# Mutating an antibody Fv against a thioredoxin family protein

How does an antibody hold a surface where oily side chains sit among amides and positive charges? The target, a thioredoxin family protein from Campylobacterota, offers a largely helical site that mixes methionine, leucine and isoleucine with asparagine, lysine and arginine. Covering nonpolar groups is generally favorable, but polar groups that lose their water need new partners.

Target sequence: MLLLLFELEGFTIENSYNTAQYKALKSNKILLVFLTKKGCSACNKALMKMINSKRLTSLIEKNAVFVLVYRNQEESFPIEMLYTTQYPTLFFLDREELFTCKALRGNINITKTMDCLHP

Starting Fv: VH: QVQLLESGGGLVQPGGSLRLSCAASGFTISSYSVSWVRQAPGKGLEWVSGIVSVIDTAYYADSVKGRFTISRDNSKNTLYLQMNSLRAEDTAVYYCARAPGPTDLLGSLAYWGQGTLVTVSS VL: QSVLTQPPSASGTPGQRVTISCSGSSSKMADVDVSWYQQLPGTAPKLLIYKDDERPSGVPDRFSGSKSGTSASLAISGLQSEDEADYYCSAIDLDRPTAVFGGGTKLTVL

Folding the sequences together gives this model.
């Protein structure tokens, strides 16, 4: 039996900073870094809100590479550049890892996130 | 063929515990978002808990937070709902359900089991 | 009170078109996908519509979904006696943020 795959081209959630950065570089897209930690209820709520928002996920697919980065994971990322004391924090980088917008922290505002996803 | 089979329902006293199981066949349980949905006798549907597969994260309705724990055993291809501190209002048929595709989240439930009845009564 | 509001009942005669509404308590309904379920007496729910207007394989095209503003609608054309069932809408409530169901609509085929 052939499984019919309906093309739902939502965004992909990367789980490796280096892979996401490489993809952003190759595709000339914004690198959108969601910095989280284990056991963070506020982080989980913000993430769920972001991934279920149709307008935001459409804009992410079009203009960004989205990566989920856990604090204190073994995966390396530029901790000195992406510094924060609040979780979650959402960073916006261009393909050359330069900030393109002020980072968003805590209760992530969807409208402000979308405003920052214009090339 | 995708199938979901719930088990573990029964009669339990208030304050008691019960673990529901949902055996999955025709797909890998870890590859899809999955949910528990309940329906009290004569009432509507209530979403209880789910796991979003792409981020491997569990979510709970406010009515069950702190009392219920959703989990998976990938080696048995089975979803569980551990229910503690049960109350009369937890009396319902509990359904296990799966998202349509592997990138879908908790907003659509394409495959459902037959349900298992939990009765909380003294 | 349910976050998604549905009329408690609807009715029609065979061959007619019936609509069932689902309205959200906030303007965020436009920003989430709406799903619709049919529940025949004594059975598990069945997905009829997802992503506002898409039908899974095996659902007849006389079932259709639409969404405008803060309201979504399920339309059933060519009503048949076997369409007598409970109908539920569902969406993610971005404020919780979890899945929620409407209160349900009992459709009677006269």
């Amino acid at each position: 039996m052939l499984l019919l795959l309906f093309e739902l081209e939502g965004f992909t959630i990367e789980n490796s900073y280096n892979t996401a950065q490489y993809k952003a570089l190759k595709s000339n897209k914004i690198l959108l870094v969601f910095l989280t930690k284990k056991g963070c209820s506020a982080c989980n709520k913000a993430l769920m809100k972001m991934i279920n928002s149709k307008r935001l996920t459409s804009l992410i697919e079009k203009n960004a590479v989205f990566v989920l980065v856990y604090r204190n994971q073994e995966e390396s990322f530029p901790i000195e550049m992406l510094y924060t004391t609040q979780y979650p924090t959402l960073f916006f980088l261009d393909r050359e890892e330069l900030f393109t917008c002020k980072a968003l922290r805590g209760n992530i505002n969807i409208t402000k996130t979308m405003d920052c996803l214009h090339p | 063929q995708v199938q979901l089979l719930e088990s573990g329902g029964g009669l339990v006293q208030p304050g008691g515990s019960l673990r529901l199981s949902c055996a999955a066949s025709g797909f890998t349980i870890s590859s899809y978002s999955v949910s528990w949905v309940r329906q009290a006798p004569g009432k509507g549907l209530e979403w209880v808990s789910g796991i979003v597969s792409v981020i491997d994260t569990a979510y709970y309705a406010d009515s069950v937070k702190g009392r219920f724990t959703i989990s998976r055993d990938n080696s048995k291809n089975t979803l569980y709902l551990q229910m503690n501190s049960l109350r009369a209002e937890d009396t319902a048929v509990y359904y296990c359900a799966r998202a349509p595709g592997p990138t879908d989240l908790l907003g659509s439930l394409a495959y459902w089991g037959q349900g298992t009845l939990v009765t909380v009564s003294s | 009170q349910s976050v998604l509001t549905q009329p408690p009942s609807a009715s029609g005669t065979p061959g007619q078109r019936v609509t069932i509404s689902c309205s959200g308590s906030s303007s965020k309904m436009a920003d989430v996908d709406v799903s619709w379920y049919q529940q025949l007496p004594g059975t598990a729910p069945k997905l009829l519509i997802y992503k506002d207007d898409e039908r899974p394989s095996g659902v007849p095209d006389r079932f259709s979904g639409s969404k405008s503003g803060t309201s979504a609608s399920l339309a059933i054309s060519g009503l048949q006696s076997e369409d007598e069932a409970d109908y539920y809408c569902s969406a993610i409530d971005l404020d919780r943020p979890t899945a929620v169901f409407g209160g349900g609509t009992k459709l009677t085929v006269l």

Every structure and outcome here is a model's prediction, and none has been checked in the laboratory. Antibody residues are marked heavy or light and numbered sequentially along each chain. Each design is compared with the parent, meaning the best design so far.

## Heavy I55→M

Problem: What happens when methionine replaces this CDR-H2 isoleucine?

Solution: The mutation is predicted to be very harmful. Isoleucine rests against target L47, and methionine keeps that contact while also reaching target I51. The contacts do not explain the loss, though a compact, branched side chain may suit the loop better than a flexible one.

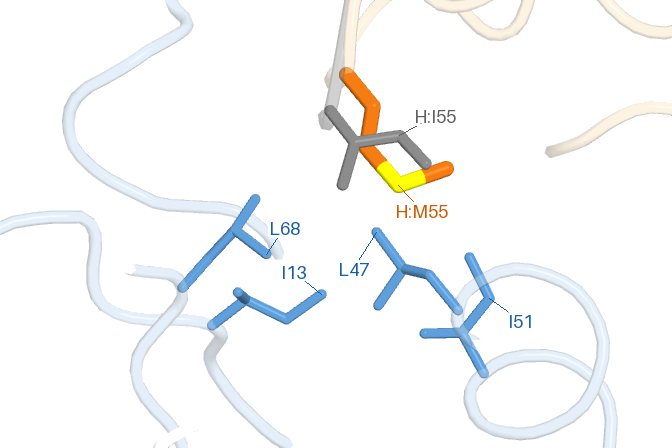
Heavy I55→M is shown with the old side chain in gray, the new one in orange, and target I13, L47, I51 and L68 in blue. Only one of the repeated predictions is pictured each time, with dashes for its possible hydrogen bonds; some don't hold up in repeat predictions, and the text doesn't count them.

## Heavy L105→P

Problem: How does proline fare in place of this CDR-H3 leucine?

Solution: Proline is predicted to be harmful. It keeps leucine's contacts with target I51 and N52 and adds target M48, but the antibody shifts. Heavy T103 gains contacts with target F11 and T12, and heavy I55 meets target N44. Meanwhile heavy T57 and Y59 lose N44, including the tyrosine's hydrogen bond to its backbone. Those losses, or proline's constraint on the loop, may outweigh the gains.

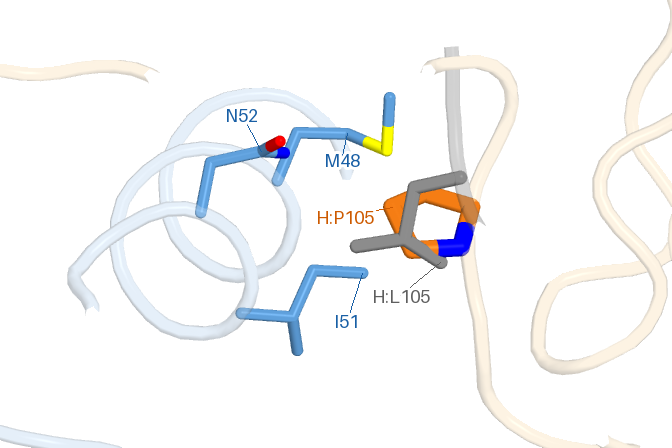
Heavy L105→P appears with target M48, I51 and N52.

## Light L94→Q

Problem: What does glutamine do at this CDR-L3 position?

Solution: A very harmful effect is predicted. Leucine lies against target K49 and N52, whereas the mutant cannot be placed reliably on the target. Lysine has a long hydrocarbon stem, which leucine plausibly covers better than a polar amide does.

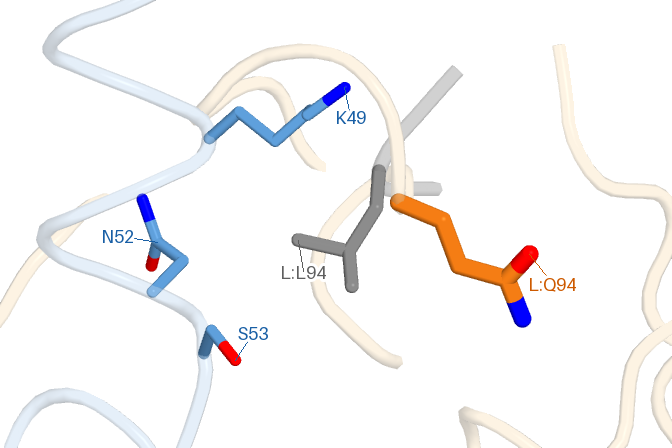
Light L94→Q is laid onto the parent's pose beside target K49, N52 and S53.

## Heavy L106→M

Problem: Does exchanging leucine for methionine matter here in CDR-H3?

Solution: The exchange is predicted to be harmless, with no clear gain. Both side chains contact target M48, suggesting that either nonpolar shape can serve. The parent keeps leucine.

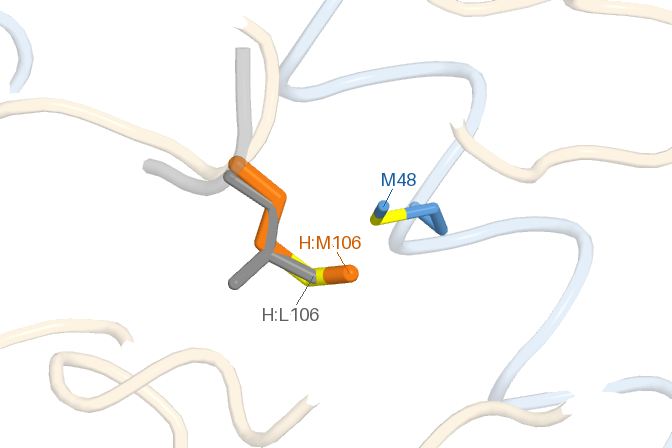
Heavy L106→M is drawn with target M48.

## Light K51→D/L94→N

Problem: What follows from a charge reversal in CDR-L2 together with asparagine in CDR-L3?

Solution: The pair is predicted to be very harmful. In the parent, light K51 has no stable target contact and light L94 meets target K49 and N52. The mutant has no dependable placement. Losing leucine's nonpolar surface is again a plausible cause, but the charge reversal may contribute.

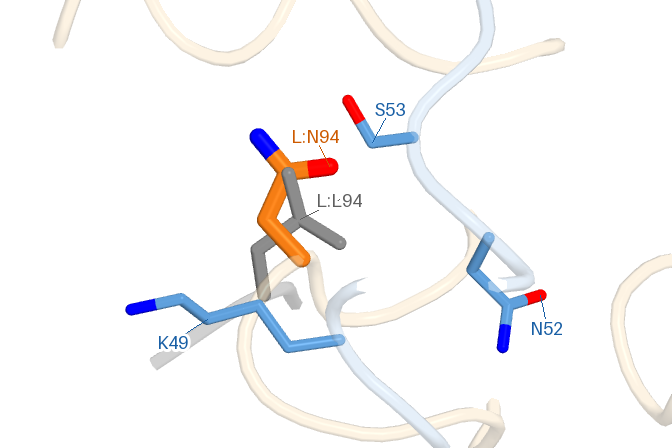
Light L94→N is overlaid on the parent's pose with target K49, N52 and S53.

## Light P97→R

Problem: How does the design respond to arginine in place of this CDR-L3 proline?

Solution: Arginine is predicted to be harmful. Proline sits against target K45 and M48. With arginine, the antibody docks differently, and the new side chain touches target Q21 and forms a salt bridge with target E97. A long, positive side chain may fit poorly among the lysines of the original site.

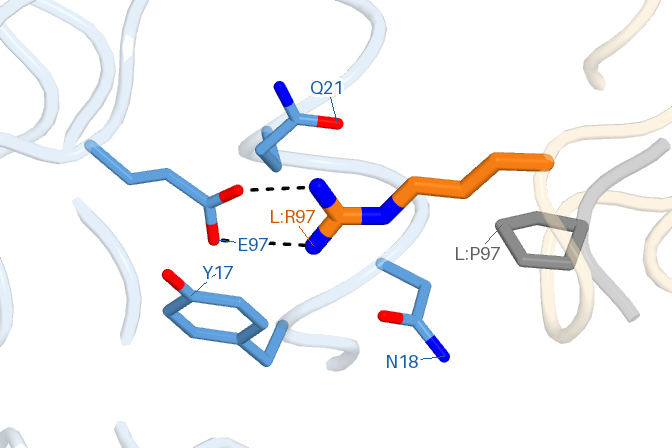
Light P97→R appears near target Y17, N18, Q21 and E97, with the parent laid onto the new pose.

## Light P97→S

Problem: What about a small, uncharged serine at the same position?

Solution: This mutation is predicted to be very harmful. No reliable arrangement replaces the one in which proline meets target K45 and M48. Bulk and charge cannot explain this loss, so proline's ring probably supplies useful nonpolar contact, loop rigidity or both.

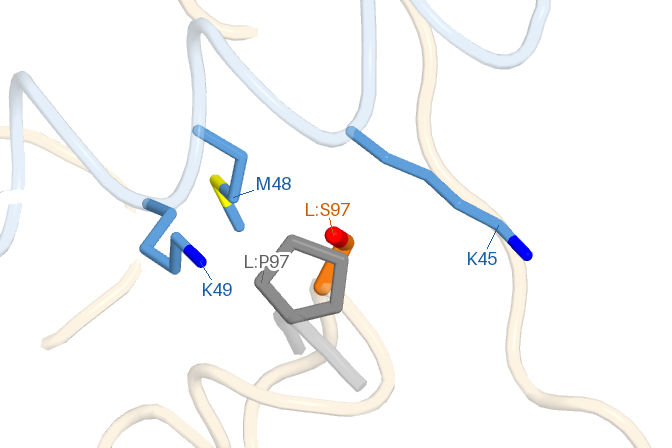
Light P97→S is shown with target K45, M48 and K49.

## Light L94→Q/P97→Q

Problem: What happens with glutamine at both CDR-L3 positions?

Solution: Together the mutations are predicted to be harmful. Light Q94 loses target K49 and only grazes N52, while light Q97 keeps target M48 but loses K45. The antibody shifts, taking heavy T57 and Y59 off target N44, bringing heavy I55 onto target N44 and M48, and letting heavy T103 hydrogen-bond to the backbone of target F11.

The damage is smaller than with light L94→Q alone, perhaps because the new contacts partly compensate. The effects of mutations need not add up.

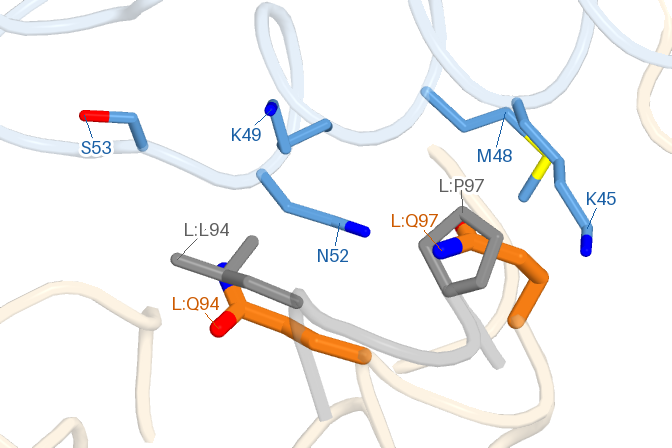
Light L94→Q/P97→Q is drawn with target K45, M48, K49, N52 and S53.

## Light I92→L

Problem: Does moving a side-chain branch in CDR-L3 make a difference?

Solution: Leucine is predicted to be helpful, and this design becomes the parent. Isoleucine presses against target N52, which leucine only brushes as the antibody shifts. Heavy I55 trades target L47 for N44 and M48, and heavy T103 reaches target I13. Heavy T57 loosens from target N44, and heavy Y59 loses its hydrogen bond there. The benefit probably comes from this reseating, although similar shifts also accompany harmful mutations.

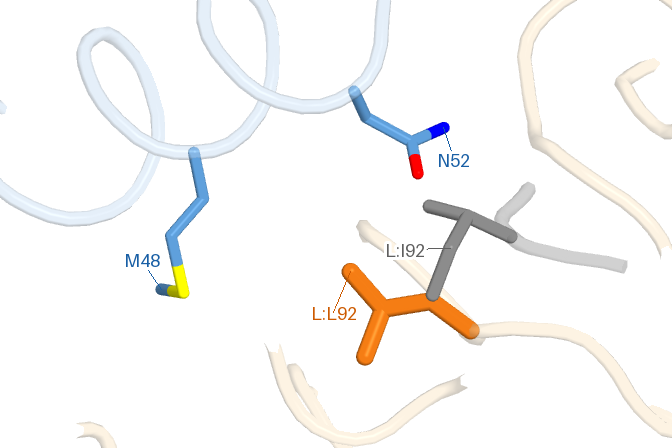
Light I92→L appears beside target M48 and N52.

## Heavy R98→L/A110→P

Problem: What comes of changing both ends of CDR-H3?

Solution: The prediction is a very harmful change. In the parent, heavy R98 grazes target E7 and heavy A110 lies against target F6, but the mutant finds no trustworthy placement. Removing a charge and restricting the backbone at the loop's base could distort it, though neither mutation can be singled out.

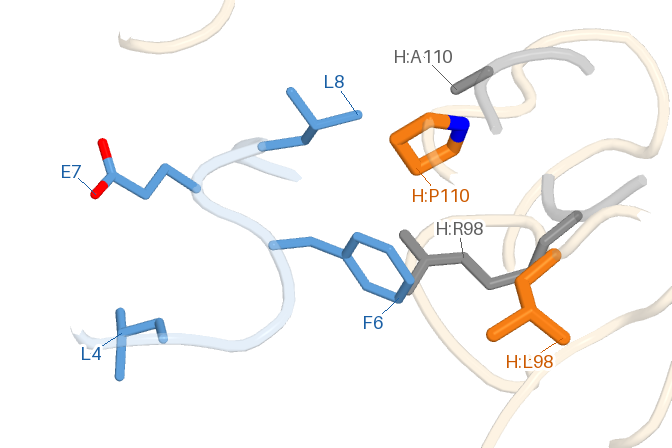
Heavy R98→L/A110→P is shown with target L4, F6, E7 and L8.

## Heavy T57→V/light D52→N

Problem: What is the effect of removing a CDR-H2 hydroxyl and a CDR-L2 charge?

Solution: The combination is predicted to be helpful, and both mutations are carried forward. Heavy V57 just skims target N44, as threonine does. Light D52 pairs with target K54 in the starting design but has no lasting contact in the parent, and neither does its replacement. The contacts do not reveal why the design improves or which mutation matters.

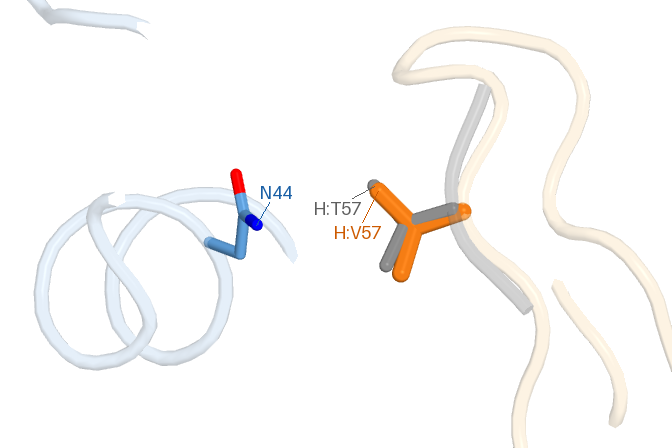
Heavy T57→V is drawn beside target N44.

## Heavy I55→P/D104→T

Problem: How do proline in CDR-H2 and threonine in CDR-H3 fare together?

Solution: They are predicted to be very harmful. The parent's heavy I55 covers target N44 and M48, while heavy D104 has no consistent target partner. The mutant's position on the target is uncertain. Given the methionine result, losing isoleucine is a reasonable suspect, but the aspartate could also support its own loop.

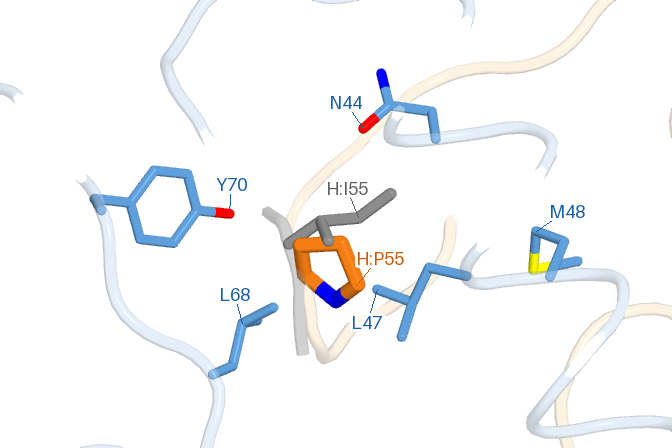
Heavy I55→P appears with target N44, L47, M48, L68 and Y70.

## Light P56→H

Problem: What does histidine do in place of this CDR-L2 proline?

Solution: Histidine is predicted to be harmless but no better, so the parent stays. Proline touches target F6, whereas histidine makes no persistent contact and the antibody shifts. That contact with the aromatic ring therefore seems dispensable.

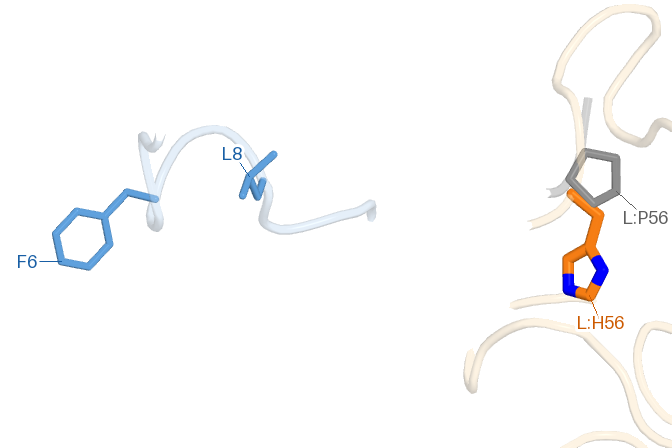
Light P56→H is shown with target F6 and L8.

## Light D53→Q/D95→K

Problem: What happens when one aspartate becomes neutral and another positive?

Solution: A harmful effect is predicted. The salt bridge from light D53 to target K54 dwindles to a glancing contact, and light K51 loses its backbone hydrogen bond to the same lysine. Light K95 gains a backbone hydrogen bond to target K45, which the aspartate only brushes. That gain probably cannot offset the lost bonds and a more positive antibody facing a lysine-rich site.

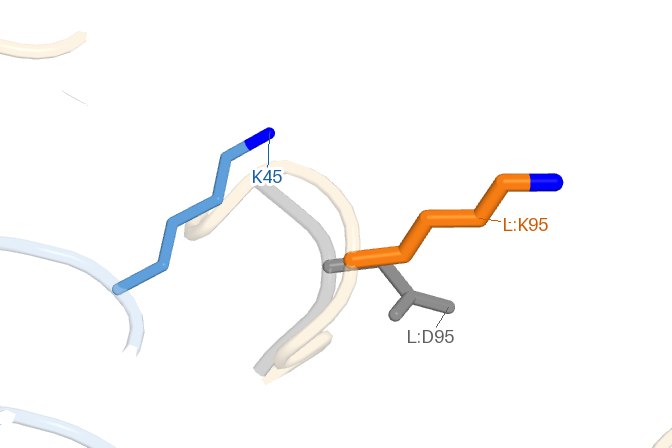
Light D95→K is drawn with target K45.

## Light D33→S/E54→D

Problem: What follows from serine in CDR-L1 and a shorter acid in CDR-L2?

Solution: These mutations are predicted to be helpful, and both are kept. Light D33 only grazes target N52 and K54, whereas serine hydrogen-bonds to the backbone of N52, including through its own backbone. Light D54 preserves glutamate's salt bridge with target K54. Elsewhere, light D31 regains a salt bridge with target R55, and light L94 reaches target M48. The smaller serine may allow a closer approach, but its effect is not isolated.

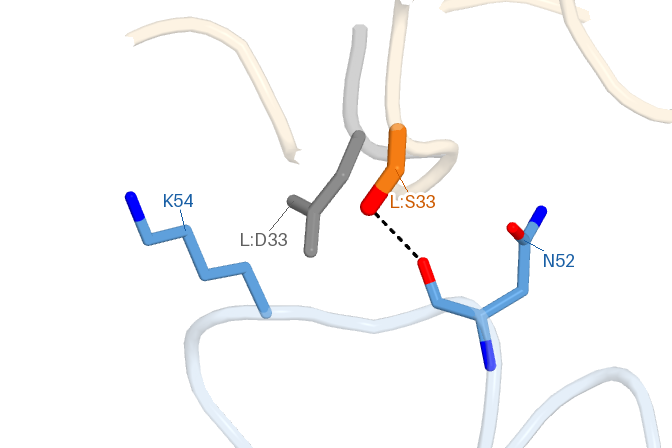
Light D33→S appears with target N52 and K54.

## The resulting design

The best design overall carries heavy T57→V and light D33→S/D52→N/E54→D/I92→L. It is predicted to be far better than the starting Fv, with a confidently modelled interface.

Final Fv: VH: QVQLLESGGGLVQPGGSLRLSCAASGFTISSYSVSWVRQAPGKGLEWVSGIVSVIDVAYYADSVKGRFTISRDNSKNTLYLQMNSLRAEDTAVYYCARAPGPTDLLGSLAYWGQGTLVTVSS VL: QSVLTQPPSASGTPGQRVTISCSGSSSKMADVSVSWYQQLPGTAPKLLIYKNDDRPSGVPDRFSGSKSGTSASLAISGLQSEDEADYYCSALDLDRPTAVFGGGTKLTVL

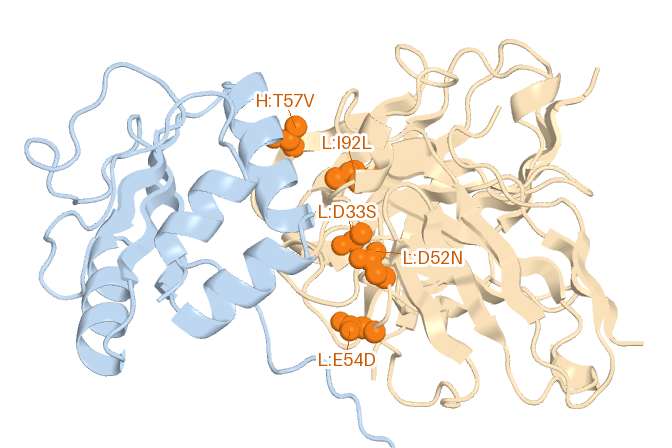
The whole final complex shows the target in pale blue, the antibody in pale orange and the mutated side chains as orange spheres.

## What this target wants from a binder

The predictions favor nonpolar cover around target M48, supplied by heavy I55, Y59 and L105 and light L94 and P97. Shape appears to matter: isoleucine is preferred to methionine at heavy 55, and leucine to isoleucine at light 92, while heavy 106 accepts leucine or methionine.

Around this patch, the favored design uses small polar residues to meet exposed backbone, with light S33 at target N52 and heavy T103 at target F11. Acids answer the positive charges, with light D53 and D54 at target K54 and light D31 at target R55. Acids without a steady salt bridge can be expendable, as at light 33 and 52.

The predictions argue against polar replacements at light 94 and 97, and against making the light chain more positive opposite the target's lysines. They also suggest caution with new prolines in the heavy-chain loops, although only the one at heavy 105 is tested alone.